Substitutions in a minibinder against dephospho-CoA kinase

The target is dephospho-CoA kinase from Bacillaceae.

Target sequence: MTVKIALLGEIRAGKDTVANLIDTHLNTGDTVFMAFADEIHKVIKQYFPEAYLEGKPRRFLQEIGQAFRRLNPDIWINKLFNSERYTTAIEQSQHIIITDVRQPNEAIRLKLEGFTIIKVTADEGIRLARATAKGDDFKVSDFYHETELAIQHCHYDVVIDNSSTVEALEKRVAEVIEEVATNGK

Starting binder sequence: MNYAAAEAAGMTPEEYFDKEYVFMQMLTDVLKAGKPEEKKQKIVAYLRENGLDYYVTKYYDKL

In silico complex, binder last:
Amino acid sequence: MTVKIALLGEIRAGKDTVANLIDTHLNTGDTVFMAFADEIHKVIKQYFPEAYLEGKPRRFLQEIGQAFRRLNPDIWINKLFNSERYTTAIEQSQHIIITDVRQPNEAIRLKLEGFTIIKVTADEGIRLARATAKGDDFKVSDFYHETELAIQHCHYDVVIDNSSTVEALEKRVAEVIEEVATNGK
Amino acid sequence: MNYAAAEAAGMTPEEYFDKEYVFMQMLTDVLKAGKPEEKKQKIVAYLRENGLDYYVTKYYDKL
Repeated sequence: MTVKIALLGEIRAGKDTVANLIDTHLNTGDTVFMAFADEIHKVIKQYFPEAYLEGKPRRFLQEIGQAFRRLNPDIWINKLFNSERYTTAIEQSQHIIITDVRQPNEAIRLKLEGFTIIKVTADEGIRLARATAKGDDFKVSDFYHETELAIQHCHYDVVIDNSSTVEALEKRVAEVIEEVATNGK
Repeated sequence: MNYAAAEAAGMTPEEYFDKEYVFMQMLTDVLKAGKPEEKKQKIVAYLRENGLDYYVTKYYDKL
């Protein structure tokens, strides 16, 4: 049974960890990882490749992302779902994990495309500790840039809490994915 | 975020997001029920009455 999962969550909640645990549980070797931001990265790499010299260009992603959305609110959504990578994944019945749901219109389109939206959560203190452990020019304001009003208003189907042990997380992920695979027919 | 749609509807972003949240709840319920036509009509009416006509125009055939 092909599984389509989208991950919603605040900064440092552990979405990448959850995505990897899902892939491991499915154990196919050909799960496709995608992000709406991949389409924004393509534009930045074409016109501002120097933006990547110091790591992830968060300001460029925000500015270009929002500027294009003001002209067409679905531009990045349409780019992902019309992409050859998405179309091929559907044709080949590959499992799909979309990792960066942040906007209500993204969540709406994902439901219409048959995705299960999983909210990944972690206690604020734990998320801050994870960000601080990176050990560089972290700022509290940077932490809250990704905790936006839009994320708080995205509807989701199920919650996975990442505030406890890795073993508890693995067990919870397995439970959720088994439920999705059984009920997603 | 769809700021242009919120502005056109005369809403703050937060008001618009609240209405999108309710739409998502309704949509999730309809998809679980196998998309009965009565529930589609209720969603379309909700969208039109709440300034979310954009979603009717864009996705009518998918609702």

None of these binders has been made or assayed, so every structure and binding effect is a prediction.

1. The Y21L and F23W substitutions together seem to hurt predicted binding badly. In the starting binder, our first parent sequence, both positions lie in helix 2: Y21 rests against target H153, C154 and H155, and F23 against target I108. The variant cannot be placed reliably on the target, so there are no new contacts to read. Leucine may cover too little of the tyrosine's patch, or tryptophan may crowd I108, but a paired change cannot tell us which. Neither is kept.

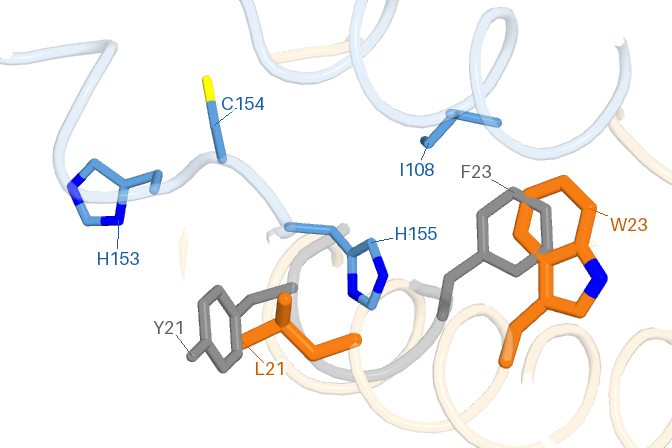
Y21L and F23W, with old side chains in gray, new ones in orange, and target I108, H153, C154 and H155 in blue. Here and below, any dashes link polar atoms that lie close in one sampled model; some don't hold up in repeat predictions, and the text doesn't count them.

2. Per the model, N2D probably leaves affinity about where it is. In the binder's N-terminal loop, N2 touches target P73, whereas D2 lies against target R69 and R70 and hydrogen bonds to the R70 backbone. Elsewhere, binder M1 loses its backbone hydrogen bond to target Q103, and binder M24 trades target K111 for P104 and C154. An acid beside arginines looks attractive, but the gains and losses may cancel. The parent sequence stays.

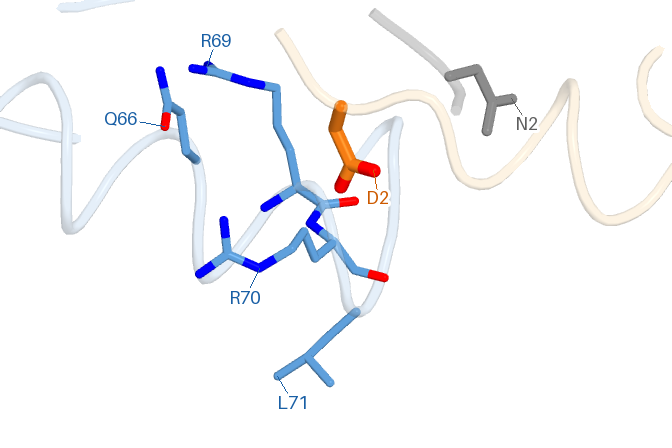
N2D near target Q66, R69, R70 and L71, with the old binder laid onto the new pose.

3. Following A9F, predicted binding is reduced. A9, in binder helix 1, has no consistent contact with the target, and the variant has no dependable bound arrangement, so contacts do not explain the loss. A large ring in place of a methyl group might disturb the binder's own packing. Alanine stays.

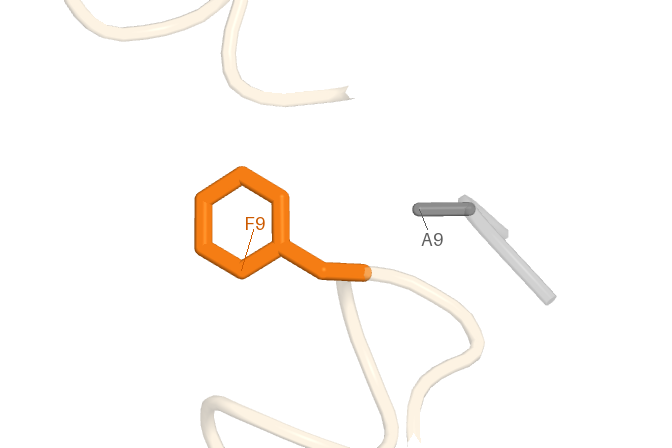
A9F, with the variant laid onto the earlier design's pose and no target residue close enough to draw.

4. After E20L and L31E, the binder is expected to show a large loss in affinity relative to the parent sequence. In helix 2, E20 lies against target P104 and I108, and L31 against target K111. On paper both substitutions look sensible, putting leucine by a nonpolar patch and an acid by a lysine, yet the model finds no convincing complex. Either or both could be responsible, and both are dropped. Matching a side chain to its nearest neighbors does not guarantee a gain.

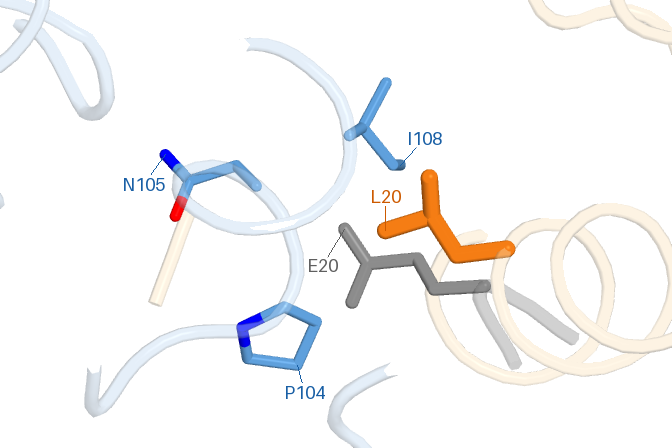
E20L with target P104, N105 and I108.

5. As I read the prediction, Y54F is a non-event for binding. Y54, in binder helix 4, touches target D74 and hydrogen bonds to it. Phenylalanine lacks the hydroxyl and keeps no regular target contact. That bond therefore appears to be worth little, perhaps because water serves the aspartate just as well. The parent sequence keeps Y54.

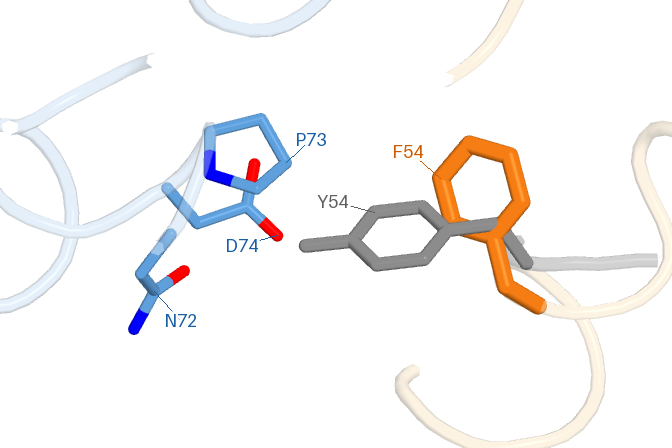
Y54F with target N72, P73 and D74.

6. The Y55S change seems to hurt severely in the model. Y55, the next residue in helix 4, leans on target I108, and with serine there the binder has no well-defined position on the target. Such a small polar side chain probably leaves a gap over the isoleucine and may also loosen the binder's fold. Y55 is retained.

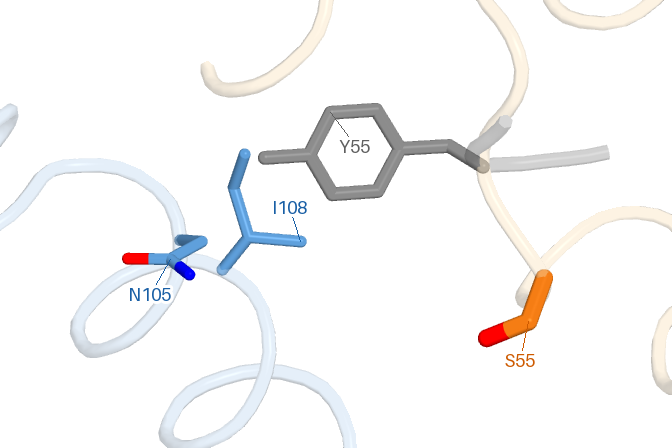
Y55S near target N105 and I108, with the variant laid onto the earlier design's pose.

7. Per the model, M24Q with K58Q probably boosts affinity greatly. M24, in helix 2, nestles among target A107, I108, K111 and H155. Q24 touches target I108, C154 and H155 and adds hydrogen bonds to the backbone of H153 and H155. Glutamine has roughly methionine's reach, but its amide can both donate and accept hydrogen bonds, which suits an exposed stretch of main chain. In helix 4, K58 only grazes target D74 and N78, and Q58 only grazes D74. The contacts point toward position 24, although this round does not separate the substitutions. Both enter the parent sequence.

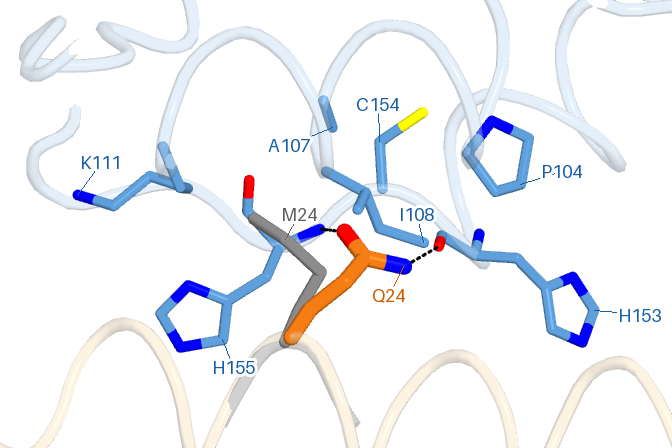
M24Q with target P104, A107, I108, K111, H153, C154 and H155.

8. Following M1Q, computed binding is enhanced. In the current parent sequence, M1 at the tip of the N-terminal loop touches target P104, A150 and H153 and makes a backbone hydrogen bond to Q103. Q1 instead meets target E148 and hydrogen bonds to it. Binder N2 takes over the backbone bond to Q103, binder A4 gains contact with target R70, and binder Q25 leaves target H155. The benefit may come from this wider resettling as much as from the glutamine's own bond. M1Q is carried forward.

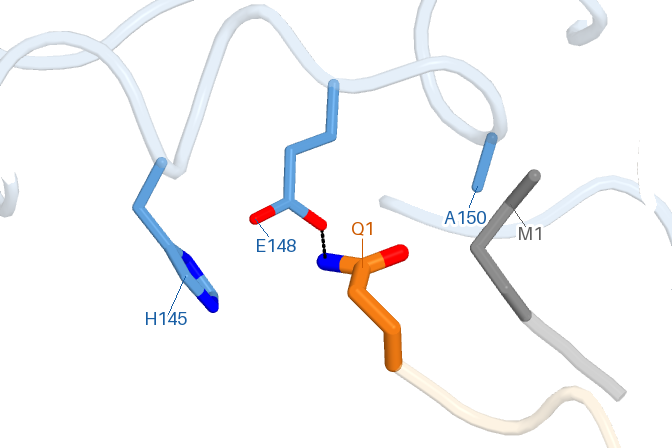
M1Q near target H145, E148 and A150, with the old binder laid onto the new pose.

9. After Y21L and L31I, the binder is predicted to fall far below the parent sequence in affinity. Both sit in helix 2. I31 preserves the contact L31 makes with target K111, but L21 reaches only target H155, giving up H153 and C154. Leucine apparently cannot span the surface that a flat ring covers. Y21L also features in the steep loss of round 1, making it the likelier cause, though neither round tests it alone. Both substitutions are discarded.

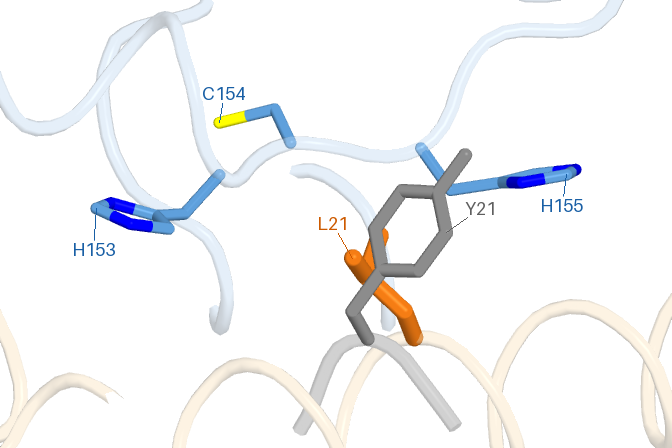
Y21L with target H153, C154 and H155.

10. The way I see it, T28D is a gain for predicted binding. T28, in helix 2, touches target H155. D28 keeps that contact while bringing its negative charge close to target D157, which would ordinarily be unfavorable, so the contacts do not account for the gain. The positive charge of nearby target K111 might compensate, but that is conjecture. T28D joins the parent sequence.

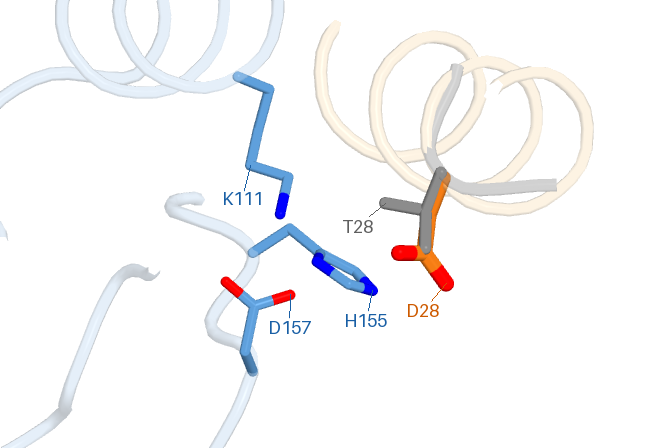
T28D with target K111, H155 and D157.

11. The Q24E change seems to hurt modelled binding sharply. Binder Q24 touches target I108 and H155 and hydrogen bonds to the backbone of H153 and H155. E24 adds contact with target P104 and C154, and binder D28 gains a salt bridge to target K111, but the bond to H153 disappears. Glutamate has nearly glutamine's shape, yet it cannot donate a hydrogen bond to a backbone carbonyl, and its charge is costly to shield from water. These penalties probably outweigh the added contacts. Q24 stays.

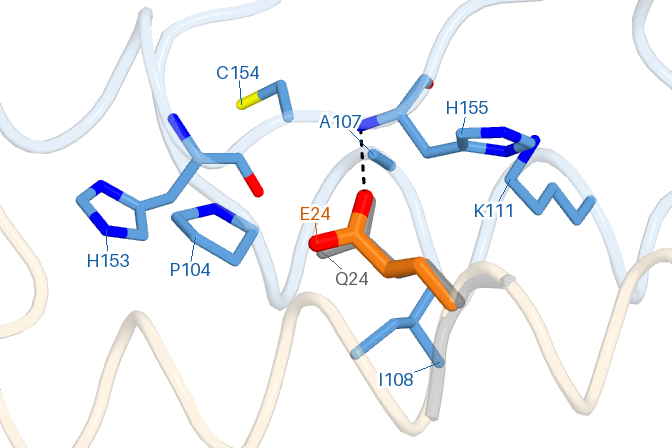
Q24E with target P104, A107, I108, K111, H153, C154 and H155.

12. Per the model, F17Y probably makes no real difference to affinity. Either ring at this helix 2 position lies against target P104, L149, A150 and H153. The variant also gains a hydrogen bond from binder Y3 to target E146, with no evident benefit. The ring seems to do the work on this largely nonpolar patch, with the hydroxyl merely tolerated. The parent sequence keeps F17.

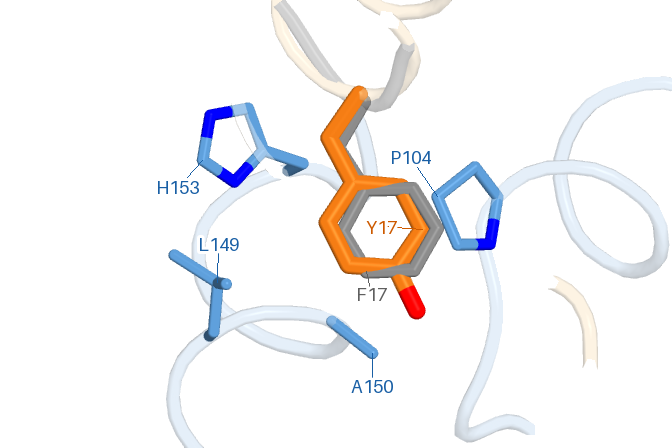
F17Y with target P104, L149, A150 and H153.

13. Following Q1W, predicted binding is greatly reduced. In the current parent sequence, Q1 only brushes target Q66 and Q103, so its earlier bond to target E148 is not a fixed feature. W1 settles against target A150, and binder Y54 gains contact with target P73, neither of which explains the loss. Since glutamine also outperforms methionine here, a large hydrophobic residue may draw the loop into a less favorable arrangement. Q1 is retained.

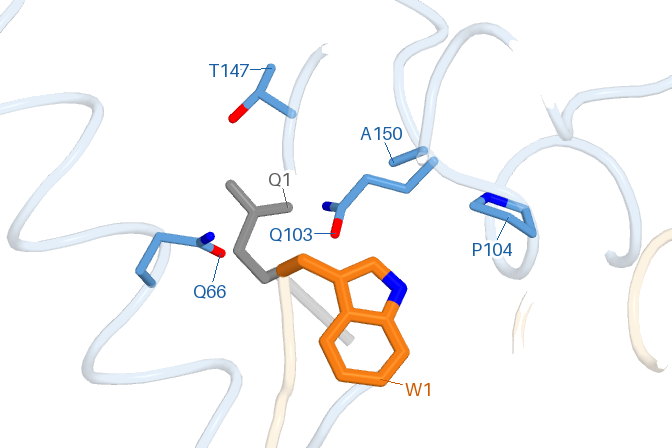
Q1W with target Q66, Q103, P104, T147 and A150.

14. After A4W, the binder is expected to lose affinity relative to the parent sequence. A4, in helix 1, touches target R70, as does W4, and the salt bridge between binder D28 and target K111 appears again. Tryptophan can stack well on arginine, but here its bulk finds no additional partner. The contacts show no clear cause, though alanine may let the helix sit more comfortably. A4 stays.

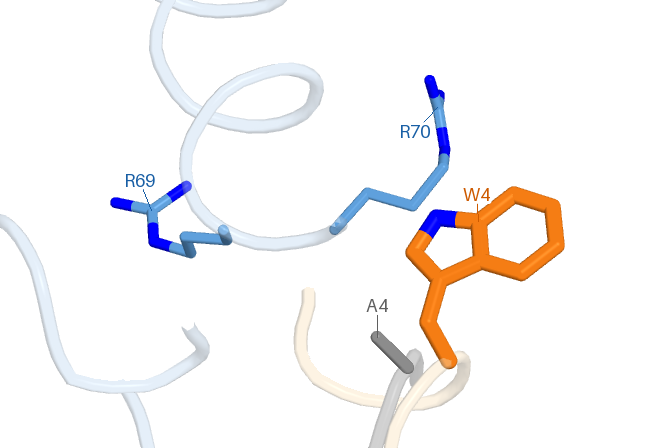
A4W with target R69 and R70.

15. To my eye, F17Y with K32R is a non-event for computed binding. Y17 again covers the same target residues as F17: P104, L149, A150 and H153. Farther along helix 2, neither K32 nor R32 engages the target consistently, and the swap preserves the charge. Binder E14 loses its contact with target L149 at no apparent net cost. Neither substitution is adopted.

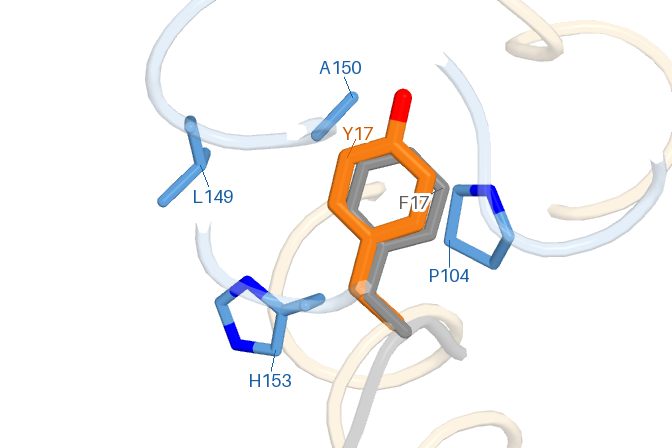
F17Y beside target P104, L149, A150 and H153.

16. The Q24Y and L63M changes together seem to hurt predicted binding heavily. In the parent sequence, Q24 bonds to the backbone of target H153 and H155, while L63, at the binder's C-terminus, only skims target L112. The variant yields no trustworthy complex. A rigid tyrosine probably cannot fit the glutamine's space or reproduce its bonds, although a contribution from L63M cannot be excluded. Neither is kept.

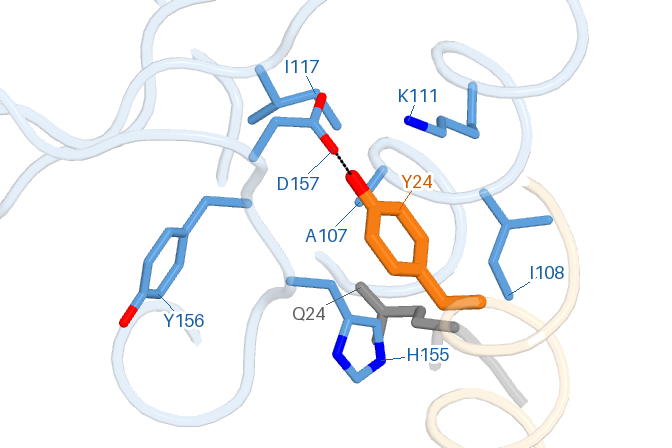
Q24Y with target A107, I108, K111, I117, H155, Y156 and D157.

The best design overall carries M1Q, M24Q, T28D and K58Q. It is predicted to bind far better than the starting binder, and its interface is modelled with confidence.

Final binder sequence: QNYAAAEAAGMTPEEYFDKEYVFQQMLDDVLKAGKPEEKKQKIVAYLRENGLDYYVTQYYDKL

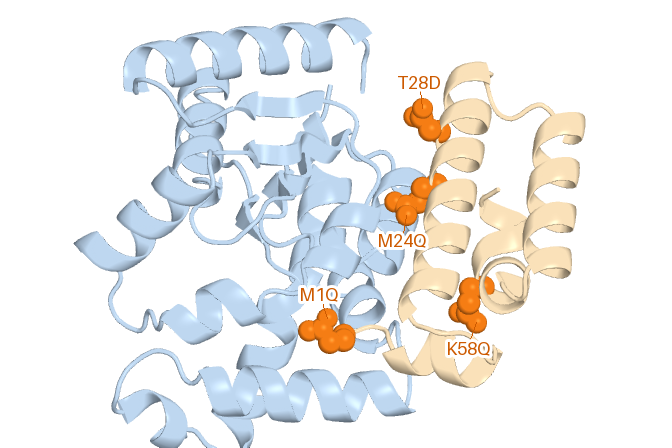
The whole final complex, with the target in pale blue, the binder in pale orange, and the side chains that differ from the start as orange spheres.

Against this target, the predictions favor a binder whose helix 2 spans the target's P104 to L112 helix and its L149 to H155 segment. Binder position 17 suits an aromatic ring, either phenylalanine or tyrosine, and position 21 appears to need tyrosine's breadth across target H153 to H155. At binder position 24, the favored side chain is glutamine, a neutral amide that can pair with the target backbone. Aspartate is preferred to threonine at 28, despite the neighboring target acid.

Binder E20, F23 and Y55 surround target I108 and are best preserved, with the most direct evidence for the large ring at 55. Binder L27, L31, Y59 and K62 extend the interface along the same target helix, with K62 forming a salt bridge to target E113, though their individual contributions are untested. Near the binder's N-terminus, the predictions favor polar glutamine at 1 and small alanine at 4 and 9, while the hydroxyl of binder Y54 appears dispensable.

The predictions disfavor bulky aromatics at binder positions 1, 4 and 9, a negative charge at 24, and serine at 55. Less directly, they argue against leucine at 21, a ring at 24, and the pairing of E20L with L31E. They favor preserving the aromatic packing and the hydrogen bonds to the target backbone over simply adding contacts.